# Tuning a minibinder against a nuclear transport factor 2 family protein

The target, a nuclear transport factor 2 family protein from a Chloroflexota bacterium: MTLTLEDREAIRDLFARQNLAYDRREAERTAAMFTEDGVLELMGSDLTFSGRDSIRAYMERLLEVTGDDYRHWTNSLAIEPVEGAPDEARVECYIAAFGMQDGSLRLAGRYFDHLRKVDGEWLFAHRRYEREYNLGTHSSSSWKLRE

The starting minibinder, 75 residues long: SSSEGGIATKEQREKLEKLLAELKELKRNPEGKSEDQKRLINFYMGLIKAALELNLGKVDNLIKEVSDFIKEVRQ

Predicted starting complex, target first:
């Protein structure tokens, strides 16, 4: 069974709403886009936040230190059904963030997402961020793709 | 410029990297730590890694807070 066109559009809308909520510093709303048991996996498997409350706390604090001078974009969403699971989907996409004062690339990588439809709404069940552009600094020599 | 300006100074980045290394050491040695301490270690590691990746300059309070936390855990 495949995803409907309505499902695919709702998934694209979810990704847009997540970026906008994050950039608008709406930590509660960004966390609410995860399932109650959702998992956020950042910057390698060592850093996972399990459950909506843990994710919200992380995002609240992160937004205090990140300021409001850059924006996130996701695109190239490859939306795939999960065999035997009509209320699940996987998405791979690119993500980038740019500084609004100077146009500099601050972050680039990929999301590997597992989504679940809960009570008619598509949510992140597991989101994994993989960095592909390491901006340690514009002068930093640590730039490498993750192995 | 001030830490309010958006990008980190070299000094701020060096402090963040040192704190990250200390947090990684605490994570590798979980014996004797409460569940709250283990969660805070992961929490602070996430914040510092994000600050380094984004070259954030609004980090002086974060640096102080994590430094104080590490001191407390090591007591």
């Amino acid at each position: 069974m495949t995803l409907t066109l309505e499902d695919r559009e709702a998934i694209r809308d979810l990704f847009a709403r997540q970026n906008l909520a994050y950039d608008r510093r709406e930590a509660e709303r960004t966390a609410a886009m995860f399932t109650e048991d959702g998992v956020l996996e950042l910057m390698g498997s060592d850093l996972t936040f399990s459950g909506r409350d843990s994710i919200r706390a992380y995002m609240e604090r992160l937004l205090e230190v990140t300021g409001d001078d850059y924006r996130h974009w996701t695109n190239s969403l490859a939306i795939e059904p999960v065999e035997g699971a009509p209320d699940e989907a996987r998405v791979e996409c690119y993500i980038a963030a740019f500084g609004m004062q100077d146009g500099s690339l601050r972050l680039a990588g990929r999301y590997f997402d597992h989504l679940r439809k809960v009570d008619g709404e598509w949510l992140f069940a597991h989101r994994r961020y993989e960095r592909e552009y390491n901006l340690g600094t514009h002068s930093s020599s640590s730039w490498k793709l993750r192995e | 410029s001030s830490s309010e300006g958006g990008i980190a100074t070299k000094e701020q980045r060096e402090k963040l990297e040192k704190l990250l290394a200390e947090l990684k050491e605490l994570k590798r040695n979980p014996e004797g730590k409460s569940e709250d301490q283990k969660r805070l270690i992961n929490f602070y590691m996430g914040l510092i890694k994000a600050a380094l990746e984004l070259n954030l300059g609004k980090v002086d309070n974060l640096i102080k807070e994590v430094s104080d936390f590490i001191k407390e855990v090591r007591q």

The site spanned a target helix and neighbouring strands and loops. From the binder's second helix, Phe43 and Leu47 rested against target Tyr58 and Arg61, while Glu53 and Leu54 reached target Leu107. Binder Leu56 and Leu62 met target Val65, and binder Glu65 formed a salt bridge with target Arg61. All structures and binding effects described here were computed, not measured.

Each step made substitutions in the parent sequence, the best design up to that point.

## Step 1

F43Y/M45I/K49N, applied to this binder, yielded a looser predicted binder. Binder Phe43 had covered target Ala57, Tyr58 and Arg61, binder Lys49 had lain against target Met43 and Leu47, and binder Met45 had grazed the latter. The variant could not be placed reliably, so the cost could not be traced to any one substitution.

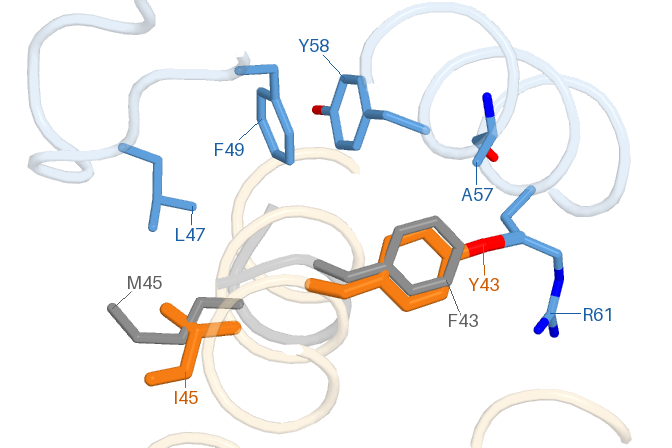
F43Y and M45I near target Leu47, Tyr58 and Arg61, with old side chains gray, new ones orange and target residues blue. Throughout, dashed lines are the polar contacts of just the one model drawn; the discussion ignores those that don't recur across predictions.

## Step 2

Here R13K/L47T/E53M lowered predicted binding and left the binding geometry uncertain. Binder Arg13 had made no lasting contact. Threonine probably offered too little nonpolar surface to replace binder Leu47 against target Tyr58, Arg61 and Leu62, and methionine was a poor replacement for binder Glu53 as a hydrogen-bond partner of target Tyr129. Either could have mattered.

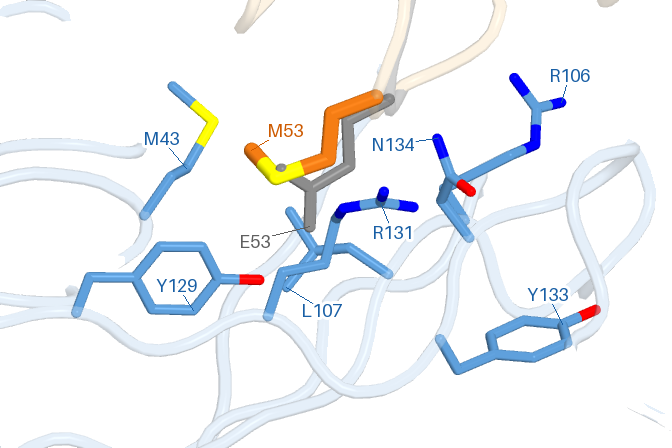
E53M beside target Leu107, Tyr129 and Arg131.

## Step 3

The L47E/N55T/K58W variant, set against the parent sequence, was a weaker predicted binder, with no dependable placement. Binder Asn55 had been free of the target, and binder Lys58 had only brushed target Val65 and Gly67. The likeliest problem, though not isolated, was a carboxylate where binder Leu47 had met target Tyr58 and Leu62.

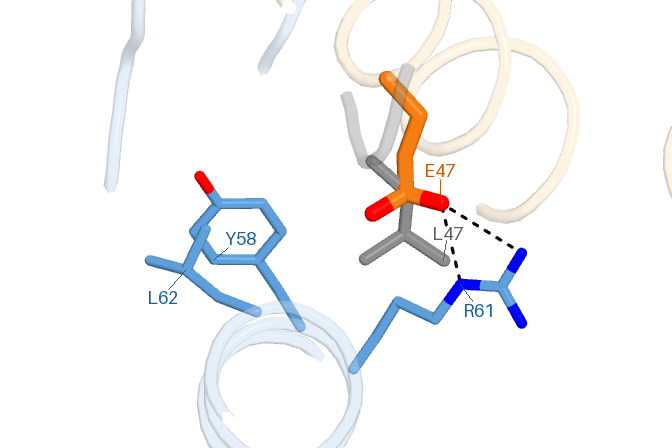
L47E beside target Tyr58, Arg61 and Leu62.

## Step 4

Predicted binding by the L47K/L56I/K58R variant trailed that of the parent sequence, and no convincing complex emerged. Binder position 47 now carried the opposite charge, which suggested that its spot on the target helix disliked charge of either sign. Reshaping binder Leu56, which had contacted target Val65, Thr66 and Tyr70, may also have contributed.

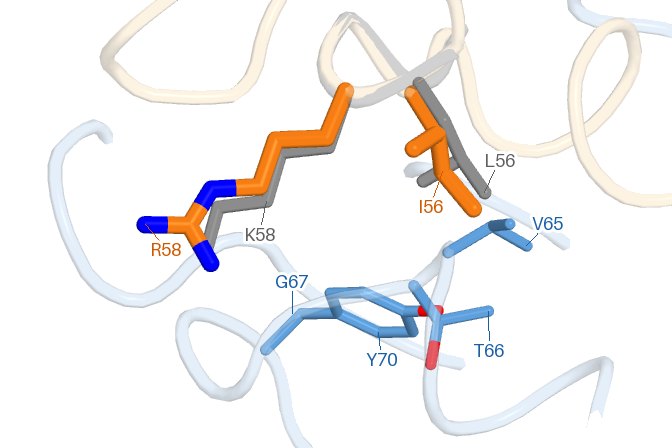
L56I and K58R, overlaid on the earlier design's pose, near target Val65, Thr66, Gly67 and Tyr70.

## Step 5

When F43E/N55S/N61H went into the binder, predicted affinity rose sharply. Binder Glu43 only skimmed target Phe49, Ala57 and Tyr58, giving up the phenyl ring's closer fit, and binder His61 stayed clear. The new contacts lay elsewhere: binder Ser55 met target Leu135, binder Leu47 reached target Val65, and binder Glu53 reached target Asn134. The smaller side chains may have let the helix and following loop settle better. All three substitutions were carried forward.

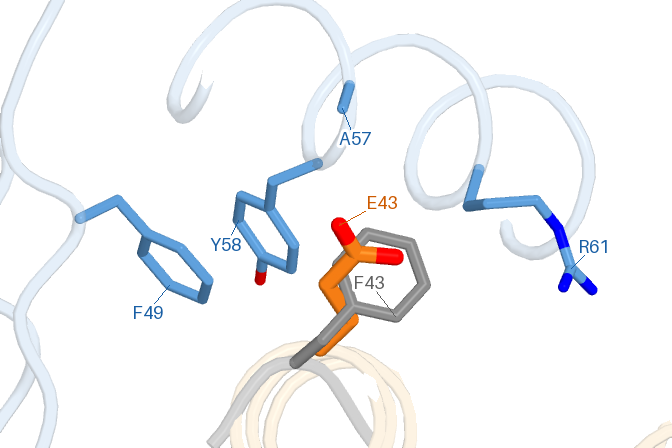
F43E beside target Phe49, Ala57, Tyr58 and Arg61.

## Step 6

Q12K/E43Y/K49M yielded a much looser predicted binder. Binder Tyr43 leaned on target Tyr58, binder position 49 exchanged target Leu47 for Met43, and binder Lys12 made no steady contact. The binder shifted, and its Leu47 lost target Val65. That displacement may have outweighed the new aromatic contact.

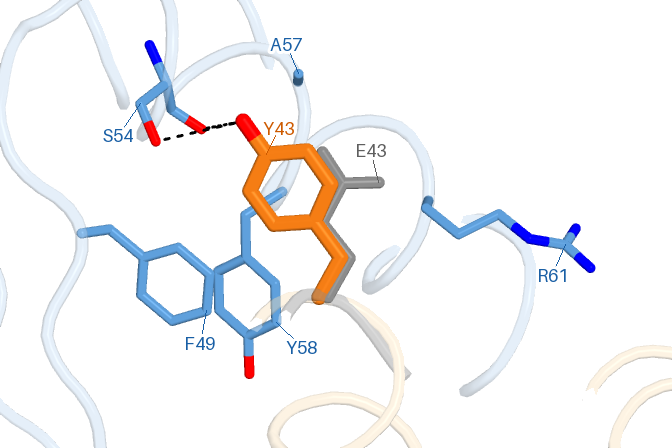
E43Y near target Phe49, Ala57 and Tyr58.

## Step 7

Here S2P/K33I/L40Q/K49M raised predicted binding. Only binder position 49 touched the target, moving from target Leu47 as lysine to target Met43 as methionine, while binder Glu53 let go of target Asn134. A flexible, uncharged side chain plausibly suited that nonpolar neighbour, but K49M had also been in the losing step 6, so it could not take the credit alone. All four substitutions entered the parent sequence.

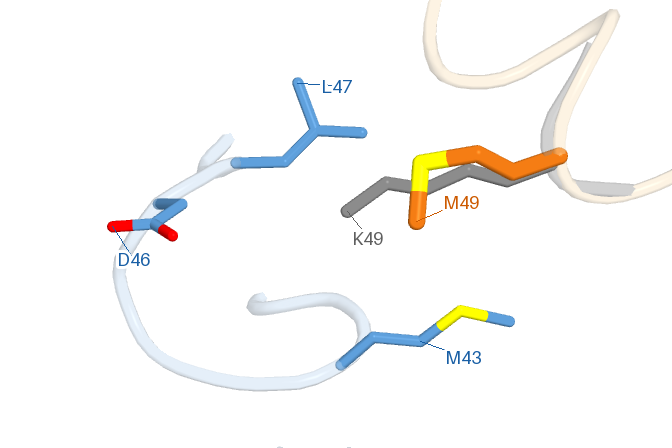
K49M beside target Met43, Asp46 and Leu47.

## Step 8

The E4P/E31K/E43Y variant, set against the parent sequence, was a far weaker predicted binder. Both loop substitutions lay away from the interface. Binder Glu43 had contacted target Ala57, and tyrosine added target Phe49 and Tyr58. The broader aromatic contact looked reasonable and did not explain the loss.

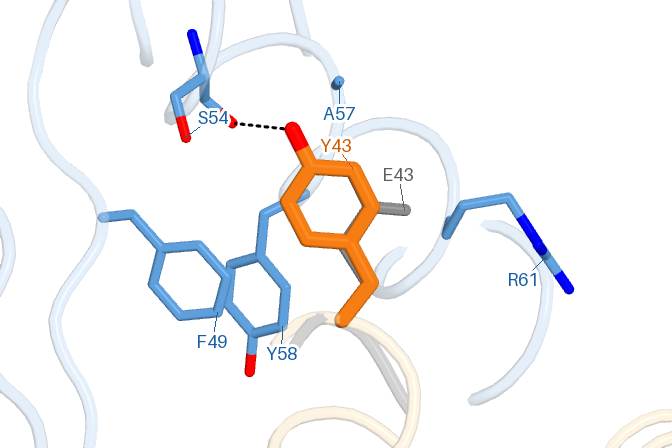
E43Y among target Phe49, Ala57 and Tyr58.

## Step 9

Computed binding by the E4P/I7K/E43Y variant trailed far behind that of the parent sequence. Binder position 7 traded a glancing contact with target Arg106 for a salt bridge to target Asp102, and binder position 43 moved from target Ala57 to Tyr58. Binder Ser55 lost target Leu135. A new ion pair evidently did not guarantee a better design.

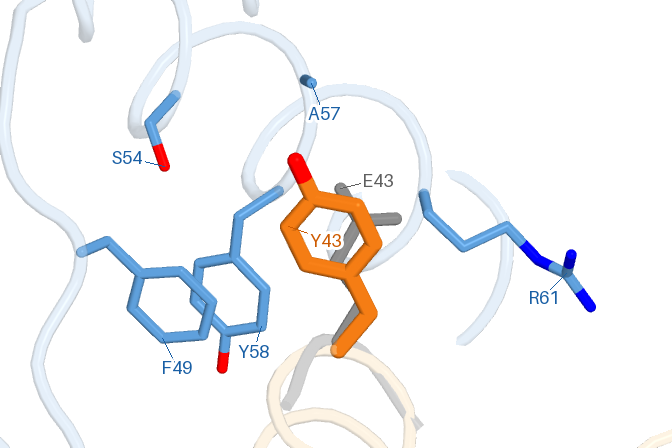
E43Y near target Ala57, Tyr58 and Arg61.

## Step 10

With K27Y/N42I/E53M/E65D in the binder, predicted affinity fell steeply. Binder Tyr27 found target Leu47 and Leu145, binder Ile42 kept only target Phe49, and binder Met53 spread as far as target Met43 and Trp143. However, the hydrogen bonds to target Tyr129 and the Asp46 backbone disappeared, and the shorter binder Asp65 no longer paired with target Arg61. Extra nonpolar contact and new backbone hydrogen bonds apparently failed to compensate.

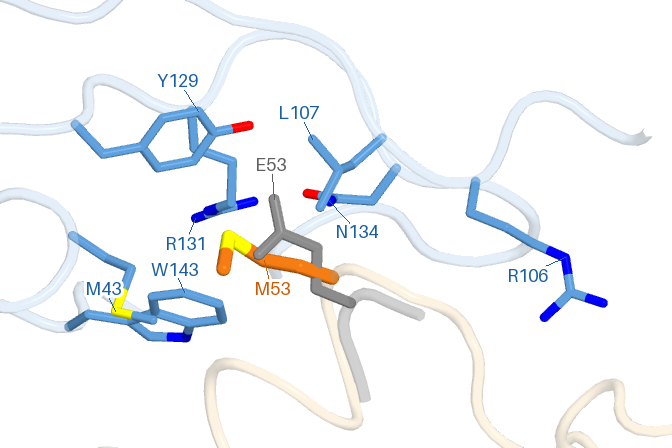
E53M among target Met43, Leu107, Tyr129, Arg131 and Trp143.

## Step 11

Q12K/E31K/E43Y, applied to the parent sequence, yielded a much looser predicted binder. Neither lysine engaged the target. Binder Tyr43 again met target Phe49, Ala57 and Tyr58, but binder Leu47 lost that same tyrosine and binder Ser55 lost target Leu135. In this arrangement, the ring may have gained its contacts at other residues' expense.

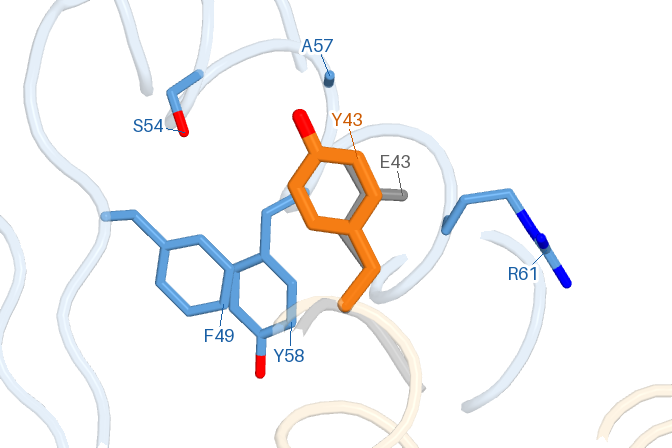
E43Y beside target Phe49, Ser54, Ala57 and Tyr58.

## Step 12

Here P2K/S55N/L56D lowered predicted binding. Binder Asn55 left target Leu135 and only grazed target Arg106 and His138. Binder Asp56 hydrogen-bonded to the backbone of target Gly67 but gave up the leucine's contact with target Val65, and neighbouring binder Leu54 lost target Thr66 and Arg106. The more polar loop seemed to sit less snugly.

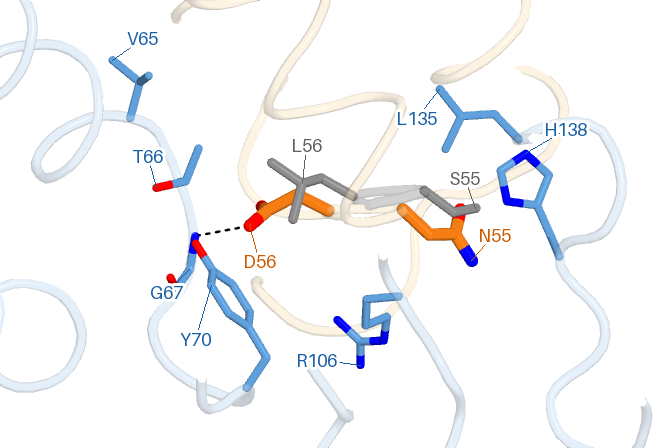
L56D and S55N near target Val65, Gly67, Arg106 and Leu135.

## Step 13

The Q12K/E14K/E43Y variant, set against the parent sequence, was a stronger predicted binder, and all three substitutions were kept. The binder shifted, and its Tyr43 lay on the target strand residues Leu47 and Phe49, whereas the glutamate had touched target Ala57. Binder Asn42 left those strand residues to hydrogen-bond with the backbone of target Asp46, while binder Lys27 switched from that backbone to a salt bridge with the side chain.

This variant differed from step 11 only in carrying E14K instead of E31K. Neither position contacted the target, so the placement of charge on the binder presumably acted indirectly.

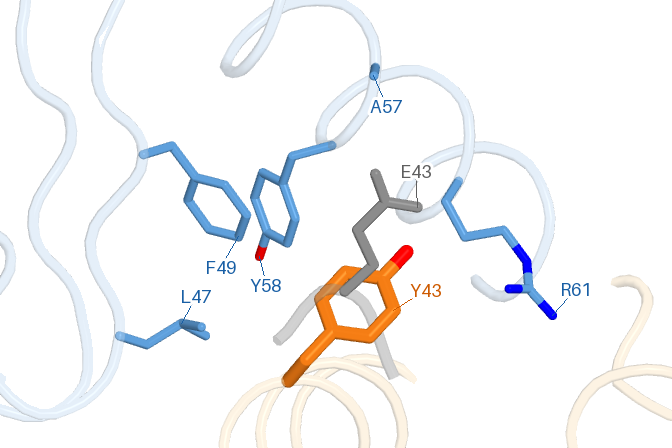
E43Y with target Leu47, Phe49, Ala57 and Tyr58.

## Step 14

Predicted binding by the S1P/A51Q/L56Q variant fell far short of that of the parent sequence. Binder position 51 remained marginal beside target Val65 and Thr66, while binder Gln56 left that region for target Arg106. The binder moved, and target Asp46 lost its salt bridge to binder Lys27 and its hydrogen bond to binder Asn42. Changes near the loop may thus have unsettled the other end of the interface.

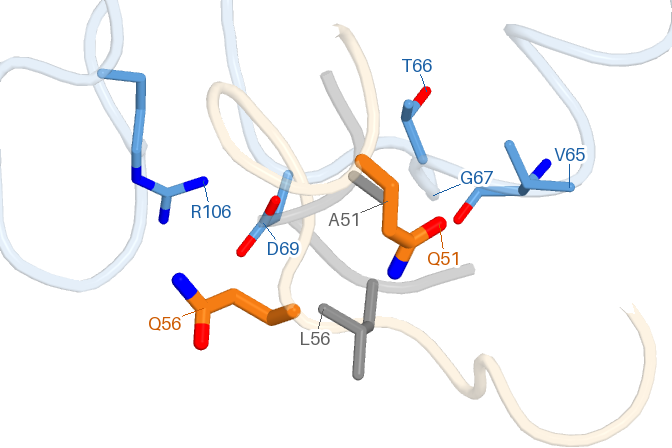
L56Q and A51Q near target Val65, Thr66 and Arg106.

## Step 15

When P2E/L47R/M49R went into the binder, expected affinity dropped heavily, and the model offered no trustworthy arrangement. Binder Leu47 had nestled against target Arg61, Leu62 and Val65, and binder Met49 had brushed target Arg131. Each new arginine would therefore have faced a like charge, with position 47 also giving up a hydrophobic fit.

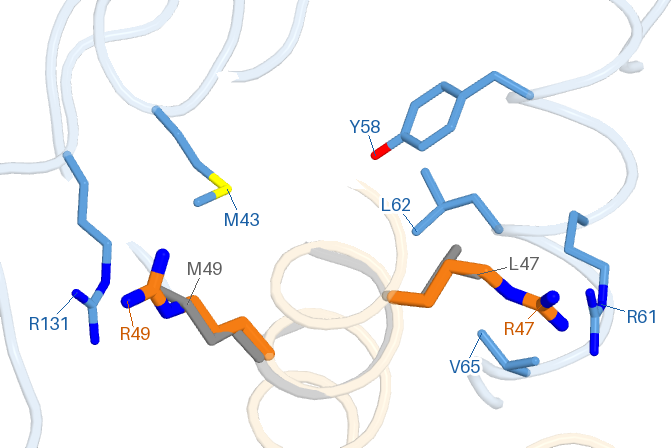
L47R and M49R, overlaid on the earlier design's pose, near target Arg61, Leu62, Val65 and Arg131.

## Step 16

S1M/P30S/L56N yielded a far looser predicted binder that sat differently on the target. Binder positions 1 and 30 stayed out of contact, and binder Asn56 lost the leucine's light touch on target Val65, Thr66 and Gly67. Together with steps 12 and 14, this suggested that the leucine mattered more than its contacts implied, perhaps by shaping the loop.

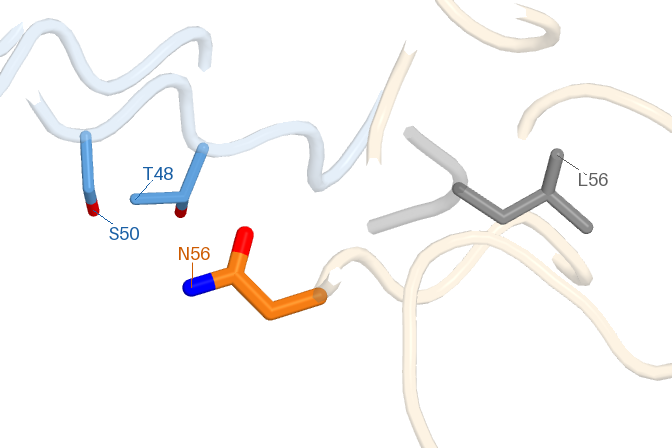
L56N near target Thr48 and Ser50, with the old binder overlaid on the new pose.

## Step 17

Here N42V/L54Y/K58H greatly lowered predicted binding. Binder Tyr54 retained the leucine's contacts and added target Thr66 and a hydrogen bond to target His72, while binder His58 preserved the backbone bond to target Glu64. However, binder Val42, lacking an amide, left target Asp46 for Leu47 and Phe49, and binder Ser55 no longer rested on target Gly67 and Tyr70. Either the lost hydrogen bond or crowding by the larger ring could have been responsible.

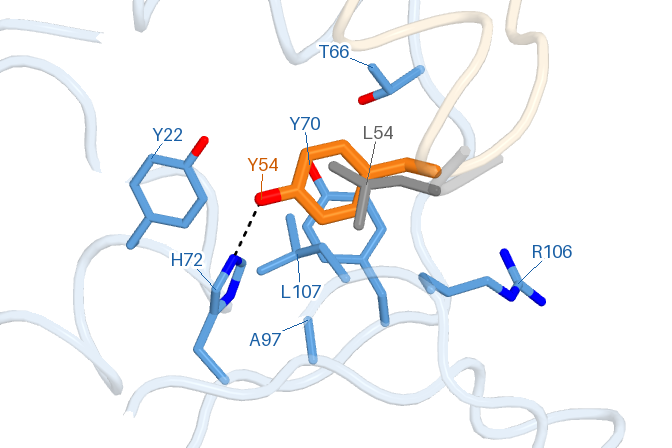
L54Y among target Thr66, Tyr70, His72, Arg106 and Leu107.

## Step 18

The S1E/Y43K/E53I/L62I variant, set against the parent sequence, was a much weaker predicted binder and could not be positioned with confidence. It removed the binder's ring from target Leu47 and Phe49, took away the carboxylate paired with target Arg131, and reshaped a side chain lying on target Val65. These effects could not be separated.

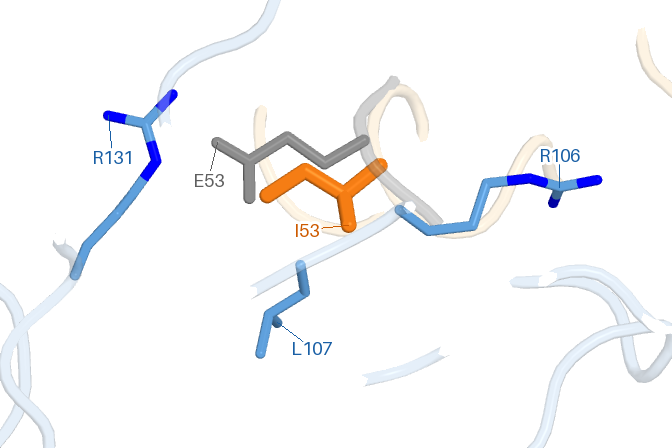
E53I, overlaid on the earlier design's pose, near target Arg106, Leu107 and Arg131.

## What the target wants from a binder

The best design came from step 13 and was predicted to bind far better than the start, with a confidently modelled interface. It carried S2P/Q12K/E14K/K33I/L40Q/F43Y/K49M/N55S/N61H.

Its sequence: SPSEGGIATKEKRKKLEKLLAELKELKRNPEGISEDQKRQINYYMGLIMAALELSLGKVDHLIKEVSDFIKEVRQ

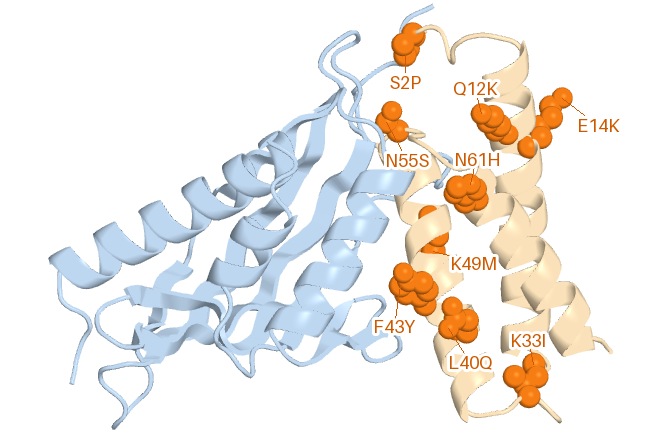
The whole final complex, with the target pale blue, the binder pale orange and side chains that differ from the start as orange spheres.

The predictions favored an aliphatic centre: binder Leu47, Val59 and Leu62 around target Val65, and binder Leu54 against target Tyr70 and Leu107. Beside it, the binder loop made backbone hydrogen bonds from Ser55, Gly57 and Lys58 to target Gly67, Val65 and Glu64, respectively, and the small serine also bonded to target Asp69.

Around that centre they favored matched polar partners: binder Lys27 and Asn42 for target Asp46, and binder Glu53 and Glu65 for target Arg131 and Arg61. Binder position 43 depended on context. Glutamate served in two improved designs, whereas tyrosine accompanied a gain only alongside E14K, when it lay on target Leu47 and Phe49 and off target Tyr58.

The predictions disfavored variants that made binder position 47 polar or charged, replaced binder Leu56, or exchanged binder Glu53 for a hydrophobic residue, and added contacts often failed to help. Because substitutions always came in groups, each of these preferences remains an inference.